# Fitting a nanobody to a halobacterial output domain

A binder that covers an exposed β-sheet has to bury its greasy side chains without stranding the charges beside them. That is the problem on this halobacterial output domain-containing protein from the Rhizobium/Agrobacterium group, where valines, isoleucines and tyrosines share the site with acidic and basic residues.

Target sequence: MINPREQVISCFNERGSVVTIIKAMRKPDPDAVDEAPLTVIYYTVDGYLVELLPDGNFEIVLTREKLTRAK

Starting nanobody: QVQLVESGGGLVQAGGSLRLSCTASGRTSSVFRSAWFRQAPGKEREFLATVDIDLGSTYYMDSVKGRFTISRDKGKNTVYLQMDSLKPEDTAVYYCTALSLARTFSLYWGQGTQVTVSS

Backbone model:
């Protein structure tokens, strides 16, 4: 079940295997003053931080492996 | 800054059940997602399931869907893995993780708990 604050994105890694990414909107520090804006983060379901690239594709931050958005 | 301790592992017969617990301590207020992984000797680490701490939504790999249930008790800073219909192939060290976003994005791992399923 997917809530409105989460989006599941399917990608392919460089070997052609499917990698599932979660896009989430989160406040950066729940202890901070509530006016702090929500932050968009992307990560794989197995816990690797992912960066959205200018071309609309993704990259795993730790390994620099490119992920191509599935259509 | 976040410490995770798994418990509940042990020896169980095939077809049996175990419930794993993962209790977080430290700066837990920025933890937004937890997950369970496992690793059998000589095999790569395998992602199993994940839960959103705030909303409780879950996602499961097909290999455990229908047999394993991930859940959380936000008030106790604890995430659970209920494992039913266990098979010898489920024998592994089970690890919990926590994803934290404060000033930095951080992934924390527990020490692991052994689950052994005998035939």
């Amino acid at each position: 079940m997917i809530n409105p604050r989460e989006q599941v994105i399917s990608c392919f890694n460089e070997r052609g295997s499917v990698v599932t990414i979660i896009k989430a909107m989160r406040k950066p520090d729940p202890d901070a003053v509530d006016e702090a804006p929500l932050t968009v983060i992307y990560y794989t379901v197995d816990g690797y931080l992912v960066e959205l690239l200018p071309d609309g594709n993704f990259e795993i931050v730790l390994t620099r492996e490119k992920l191509t958005r599935a259509k | 800054q976040v410490q995770l301790v798994e418990s509940g592992g042990g020896l169980v017969q095939a077809g049996g059940s175990l419930r794993l617990s993962c209790t977080a301590s430290g700066r837990t207020s920025s933890v937004f997602r937890s997950a369970w992984f496992r690793q059998a000797p000589g095999k790569e680490r395998e992602f199993l399931a994940t839960v959103d701490i705030d909303l409780g939504s879950t996602y499961y790999m097909d290999s455990v869907k229908g047999r394993f249930t991930i859940s959380r008790d936000k008030g106790k800073n604890t995430v659970y893995l209920q494992m039913d219909s266990l098979k010898p192939e489920d024998t592994a060290v089970y690890y919990c993780t926590a994803l934290s976003l404060a000033r930095t994005f951080s992934l924390y791992w527990g020490q692991g708990t052994q689950v052994t399923v005998s035939s």

All structures and binding changes here are computational predictions, not observations. Numbering runs sequentially along each chain rather than following an antibody scheme.

## 1. L55→Y and R103→P

The first mutant changes L55 in CDR2 and R103 in CDR3. The starting nanobody cannot be placed reliably, so their original contacts are unknown. With these mutations, predicted binding improves, and the mutant becomes the current lead.

Y55 lies against target N3 and R5, hydrogen-bonding to the latter, while P103 makes no lasting contact. The gain could come from the ring, a stiffer CDR3, or both.

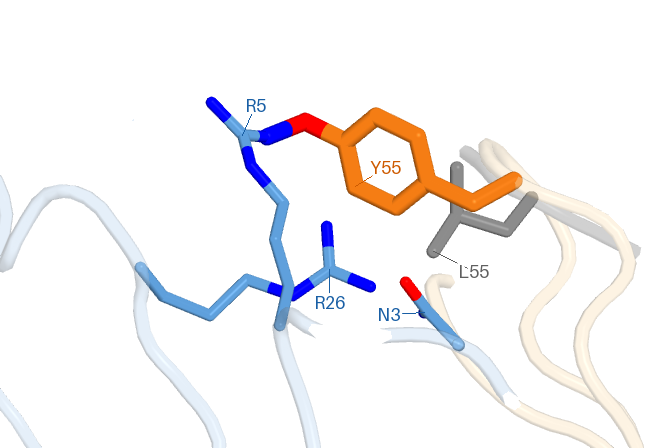
L55→Y near target N3, R5 and R26, with the old side chain gray, the new one orange and target residues blue. These views use one predicted model apiece and draw its polar contacts as dashes; the text follows the consensus of the predictions, so the two can differ.

## 2. D52→L and L101→I

The binder is altered at D52, which salt-bridges target R26 but sits near the like charge of E6, and at L101, which rests on R26. Its predicted grip is greatly loosened.

No reliable pose emerges. Leucine probably fits poorly between two charges, though the isoleucine may also contribute.

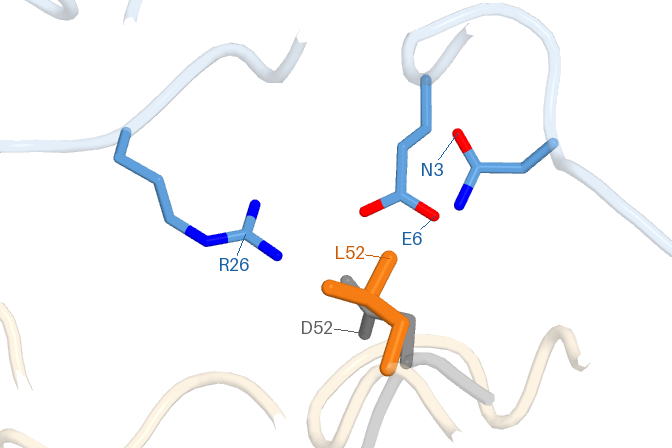
D52→L with target N3, E6 and R26.

## 3. F32→M and L99→W

Binder F32 packs against target R26 and Y43, and L99 also meets Y43. Under these mutations, computed affinity goes down.

M32 only grazes target A24, while W99 covers Y43 and V45. Binder Y55 loses its hydrogen bond to R5 and S57 its packing on N3, suggesting that the change in bulk disturbs how CDR2 sits.

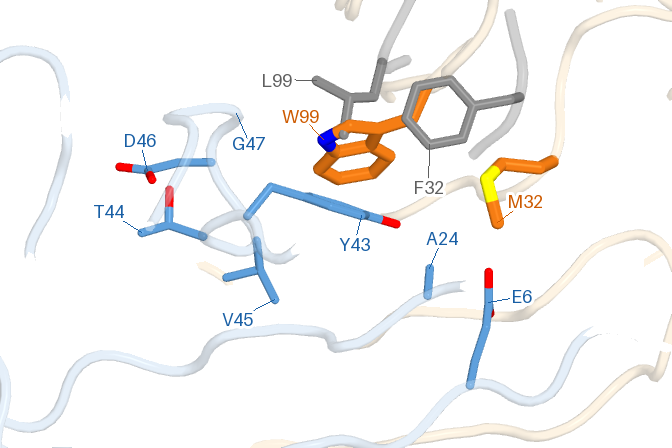
L99→W and F32→M, with target residues including A24, Y43 and V45.

## 4. T50→D and Y55→S

Binder T50 brushes target I22, and Y55 engages N3 and R5. Introduced together, the mutations compromise predicted affinity.

The complex no longer settles into a dependable arrangement. An acid near hydrophobic I22 and the loss of the ring are both plausible causes.

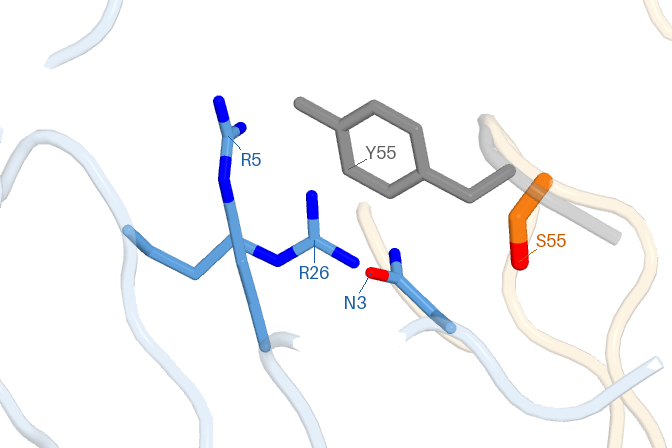
Y55→S with target N3, R5 and R26.

## 5. R33→M and D52→E

Binder R33 salt-bridges target E6, packs against I22 and Y43, and hydrogen-bonds to Y43. D52 lies between target E6 and R26. The short version: likely worse binding.

There is no trustworthy pose to inspect, but the pair removes the positive partner of E6 while keeping an acid nearby, which should be unfavorable.

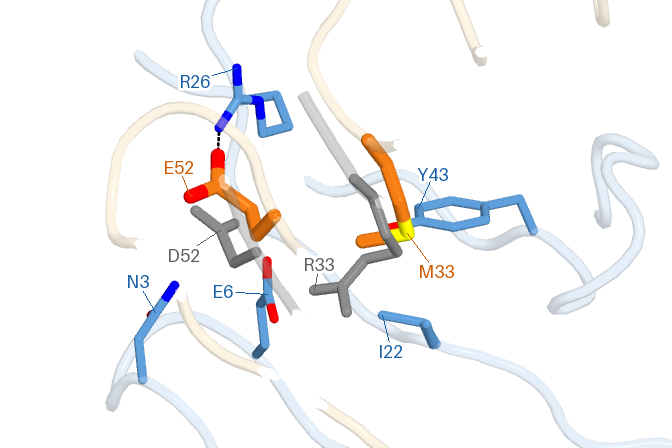
R33→M and D52→E, with target residues including E6, I22, R26 and Y43.

## 6. F32→V and D52→N

These mutations remove the binder ring on target R26 and Y43 and neutralize the aspartate beside E6 and R26. Modelled binding improves, and this becomes the current lead.

N52 hydrogen-bonds to E6, V32 has no steady partner, and framework F47 gains target T20. Binder Y55 loses its bond to R5, and S57 its packing on N3 and bond to E6. Turning repulsion into a hydrogen bond may outweigh these losses and that of the R26 salt bridge, although neither mutation is tested alone.

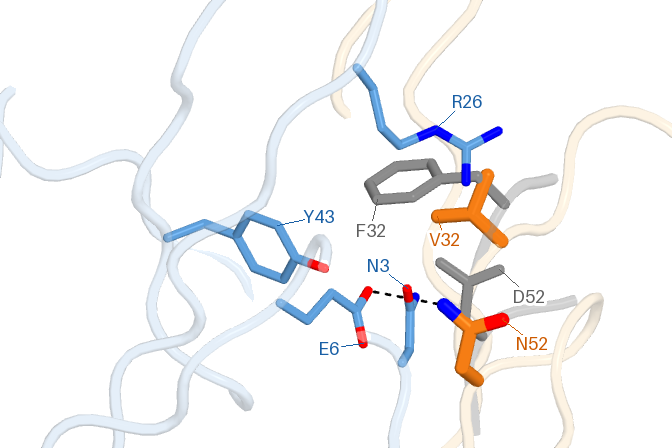
D52→N and F32→V with target N3, E6, R26 and Y43.

## 7. Y59→V and L107→H

The binder is altered at Y59, which covers target V8 and T20, and L107, which rests on D46 and G47. Its modelled grip is loosened.

V59 scarcely reaches V8, and H107 keeps only G47. Binder L101 gains target I41, but framework F37 and F47 lose V45 and T20 respectively. Thinner packing is the likely cost.

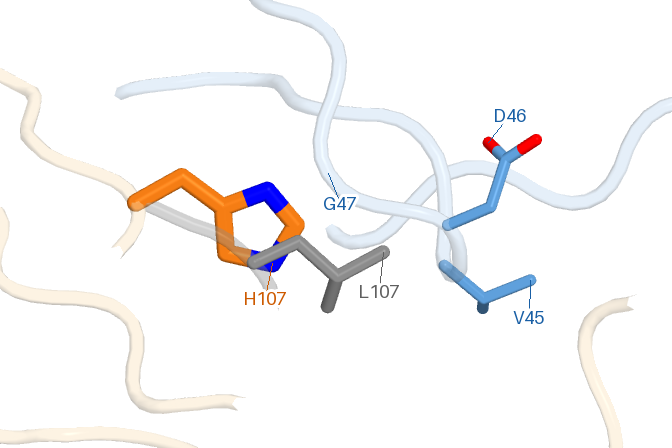
L107→H with target V45, D46 and G47.

## 8. N52→D and Y59→S

Binder N52 hydrogen-bonds to target E6, while Y59 spans V8 and T20. Under this pair, predicted affinity falls sharply.

D52 regains the R26 salt bridge and bonds to N3, but again faces the charge of E6. S59 reaches only V8. Repulsion and lost packing probably add together.

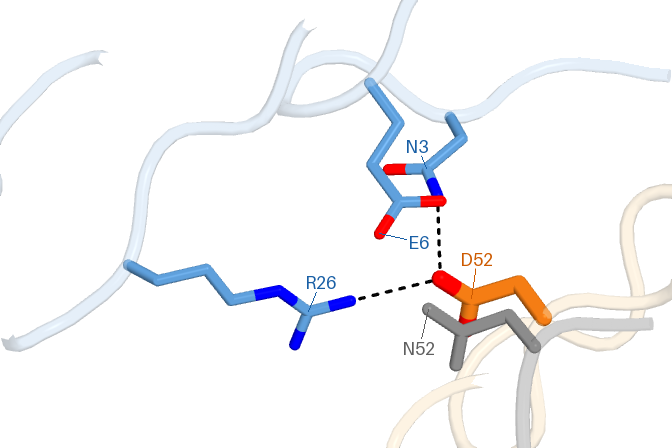
N52→D with target N3, E6 and R26.

## 9. V32→I and L107→W

Binder V32 has no consistent contact, and L107 lies on target D46 and G47. Introducing the larger residues severely compromises computed affinity.

No convincing pose remains. Tryptophan may be too bulky for that target loop, though isoleucine could also disturb CDR1.

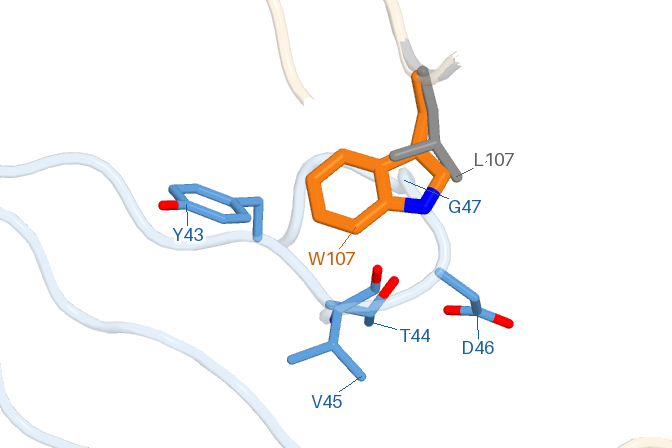
L107→W laid onto the current lead's pose, beside target Y43 through G47.

## 10. R33→M and L101→Q

Binder R33 ties together target E6, I22 and Y43, while L101 leans on R26. In short, binding is expected to weaken.

The pose shifts. M33 touches Y43 and G47, and Q101 hydrogen-bonds to R26 and the K27 backbone while packing against D29. Other contacts form too, but apparently cannot repay the lost E6 salt bridge and the packing given up by binder F37, F47 and F105.

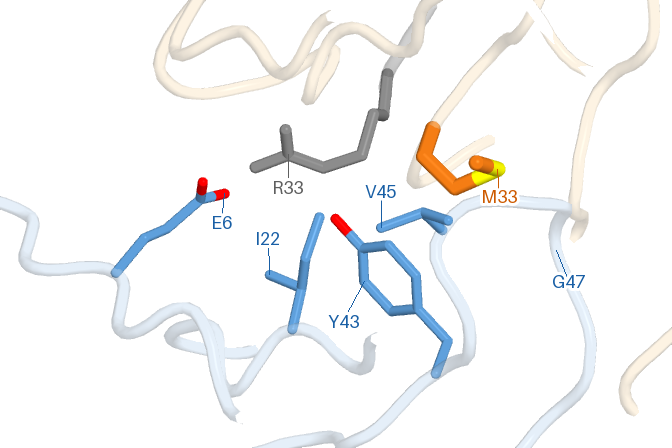
R33→M, with target residues including E6, I22, Y43 and G47.

## 11. Y55→D and Y59→F

Binder Y55 now rests on target N3, and Y59 on V8 and T20. Here predicted binding is essentially unaffected, and the current lead stays.

D55 has no stable contact, F59 keeps both partners, and binder M61 gains target V18. This suggests that the ring at 59 matters more than its hydroxyl, and that Y55 is dispensable in this background.

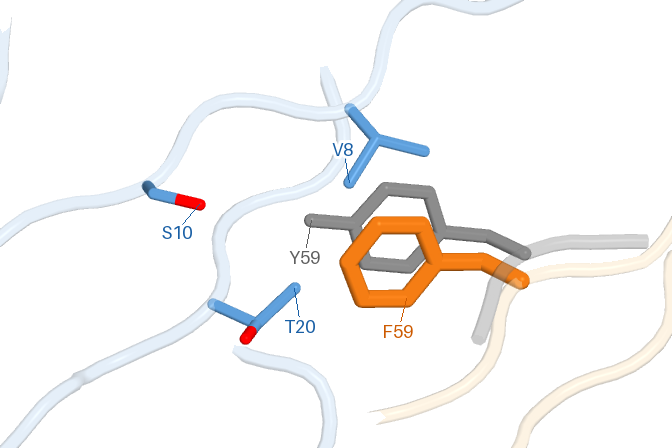
Y59→F with target V8, S10 and T20.

## 12. N52→H and Y59→Q

The binder is altered at N52, hydrogen-bonded to target E6, and at Y59, over V8 and T20. Its computed hold slackens.

H52 touches E6 without the hydrogen bond, and Q59 retains only V8. These losses seem to outweigh a new contact between binder L101 and target Y43.

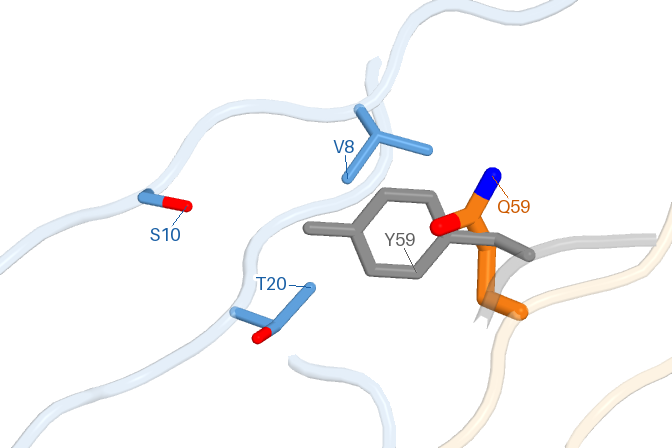
Y59→Q with target V8, S10 and T20.

## 13. L99→S and L107→A

Binder L99 meets target Y43, and L107 meets D46 and G47. Under these truncations, predicted affinity drops.

S99 hardly reaches Y43, and A107 touches only G47. Framework R45 gains a salt bridge to target D46 and binder L101 picks up I41 and Y43, but the leucines' packing appears to be worth more.

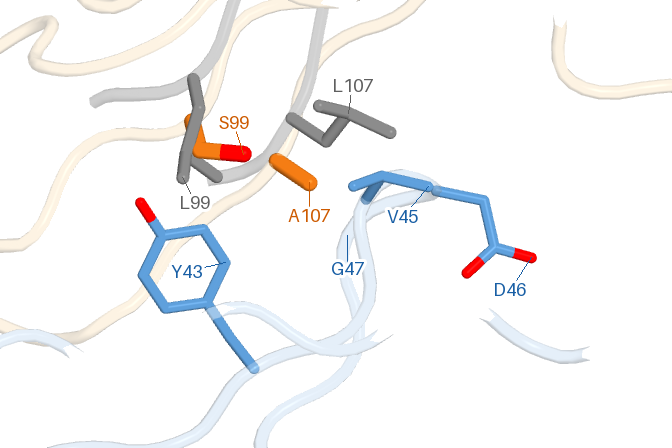
L107→A and L99→S with target Y43, V45, D46 and G47.

## 14. S57→Y and Y59→N

Binder S57 skims target M1, N3 and E6, while Y59 covers V8 and T20. Introduced into the current lead, the pair reduces modelled affinity.

Y57 packs against N3 and E6, but N59 lets go of T20. Binder Y55 moves from N3 to R5, and T50 and M61 gain target V45 and V18. A ring at 57 seemingly cannot replace one at 59.

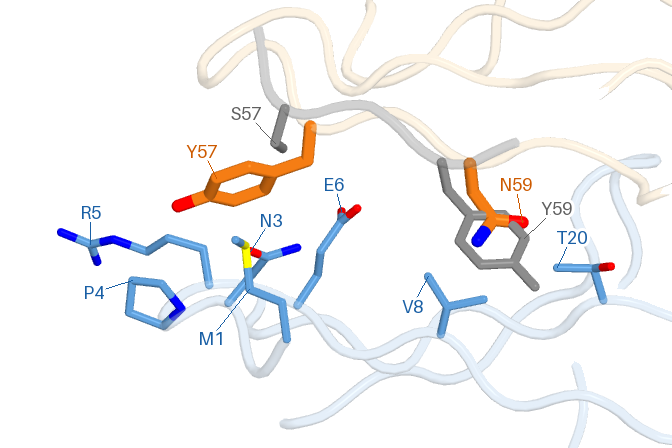
S57→Y and Y59→N, with target residues including N3, E6, V8 and T20.

## 15. V32→Y and R33→Y

Binder V32 lacks a regular partner, whereas R33 engages target E6, I22 and Y43. The short version: likely much worse binding.

The nanobody cannot be placed with confidence. Tyrosine cannot reproduce the salt bridge, and two adjacent rings may crowd CDR1.

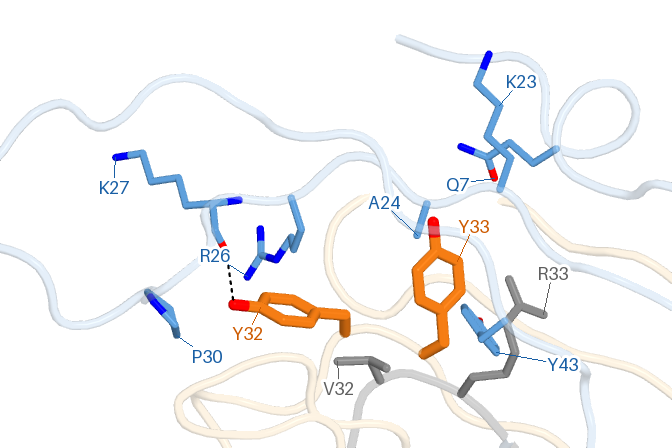
R33→Y and V32→Y, with target residues including A24, R26 and Y43.

## 16. R33→K and Y59→L

Binder R33 bridges target E6, I22 and Y43, and Y59 lies across V8 and T20. With these mutations, predicted binding suffers badly.

K33 keeps the salt bridge and Y43 packing but loses I22 and the hydrogen bond. L59 meets target V45 instead of its usual partners, and binder F47 loses T20. Charge alone may be insufficient at 33, though the change at 59 could explain much of the drop.

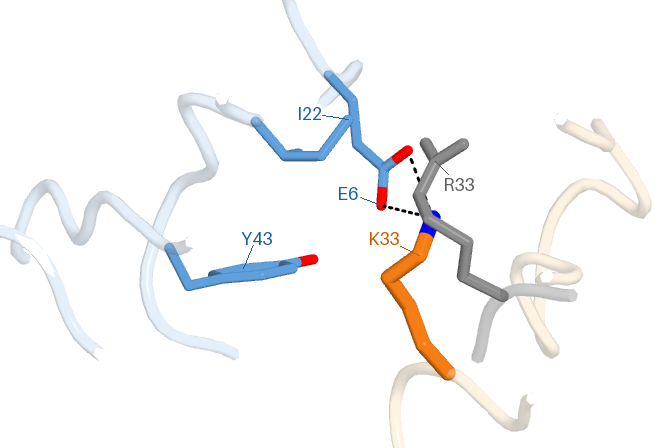
R33→K with target E6, I22 and Y43.

## 17. D54→S and F105→L

The binder is altered at D54, which has no persistent contact, and F105, which nestles against target Y43, G47, Y48 and L49. Its predicted grip tightens, and both mutations are kept.

L105 retains the same partners, S54 remains unengaged, and binder L101 gains target I41 and Y43. A smaller residue may let CDR3 settle better, or removing an acid may help; the contacts do not decide this.

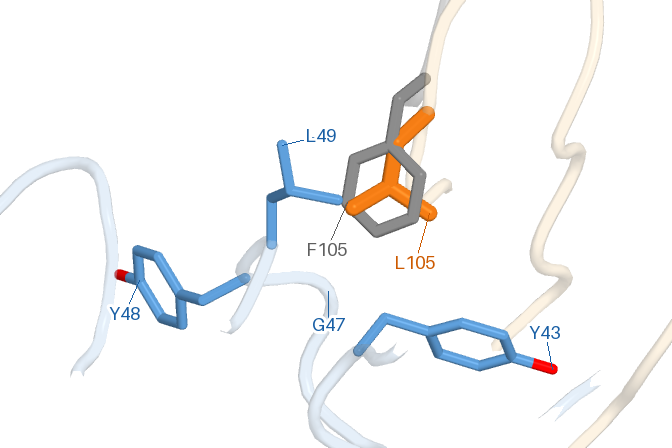
F105→L with target Y43, G47, Y48 and L49.

## The resulting design

Mutant 17 is the best overall, carrying F32→V, D52→N, D54→S, L55→Y, R103→P and F105→L. It is predicted to bind far better than the start, with moderate confidence in the modelled interface.

Final sequence: QVQLVESGGGLVQAGGSLRLSCTASGRTSSVVRSAWFRQAPGKEREFLATVNISYGSTYYMDSVKGRFTISRDKGKNTVYLQMDSLKPEDTAVYYCTALSLAPTLSLYWGQGTQVTVSS

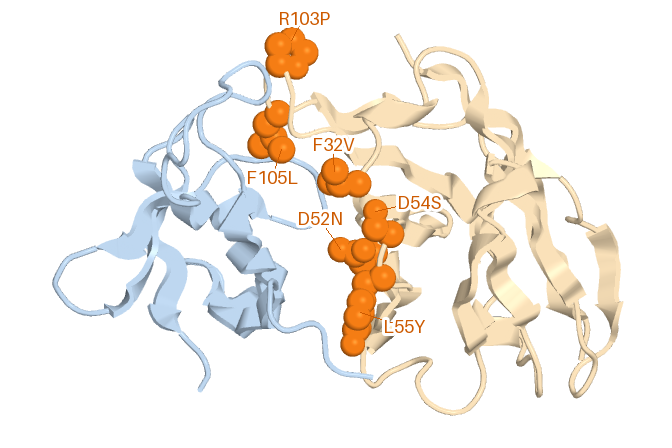
The final complex, with the target pale blue, the binder pale orange and side chains that differ from the start as orange spheres.

## What this target wants

Because the mutations come in pairs, preferences at single positions are inferences. Around target E6, the predictions favor arginine at binder 33, which also reaches I22 and Y43, and a neutral hydrogen-bonding asparagine at 52. Over target V8 and T20 they favor an aromatic ring at binder 59. Phenylalanine appears adequate, although tyrosine also bonds to target S10 in the final model.

Target Y43 and the following loop are best served by leucines at binder 99, 101, 105 and 107. Framework F37, F47 and M61 extend that packing over target V45, D46, T20 and V18.

The predictions disfavor designs that replace binder R33, put an acid or leucine at 52, remove the ring at 59, or make 99 and 107 much smaller or larger. Extra contacts elsewhere, even salt bridges, are not predicted to make up for those changes.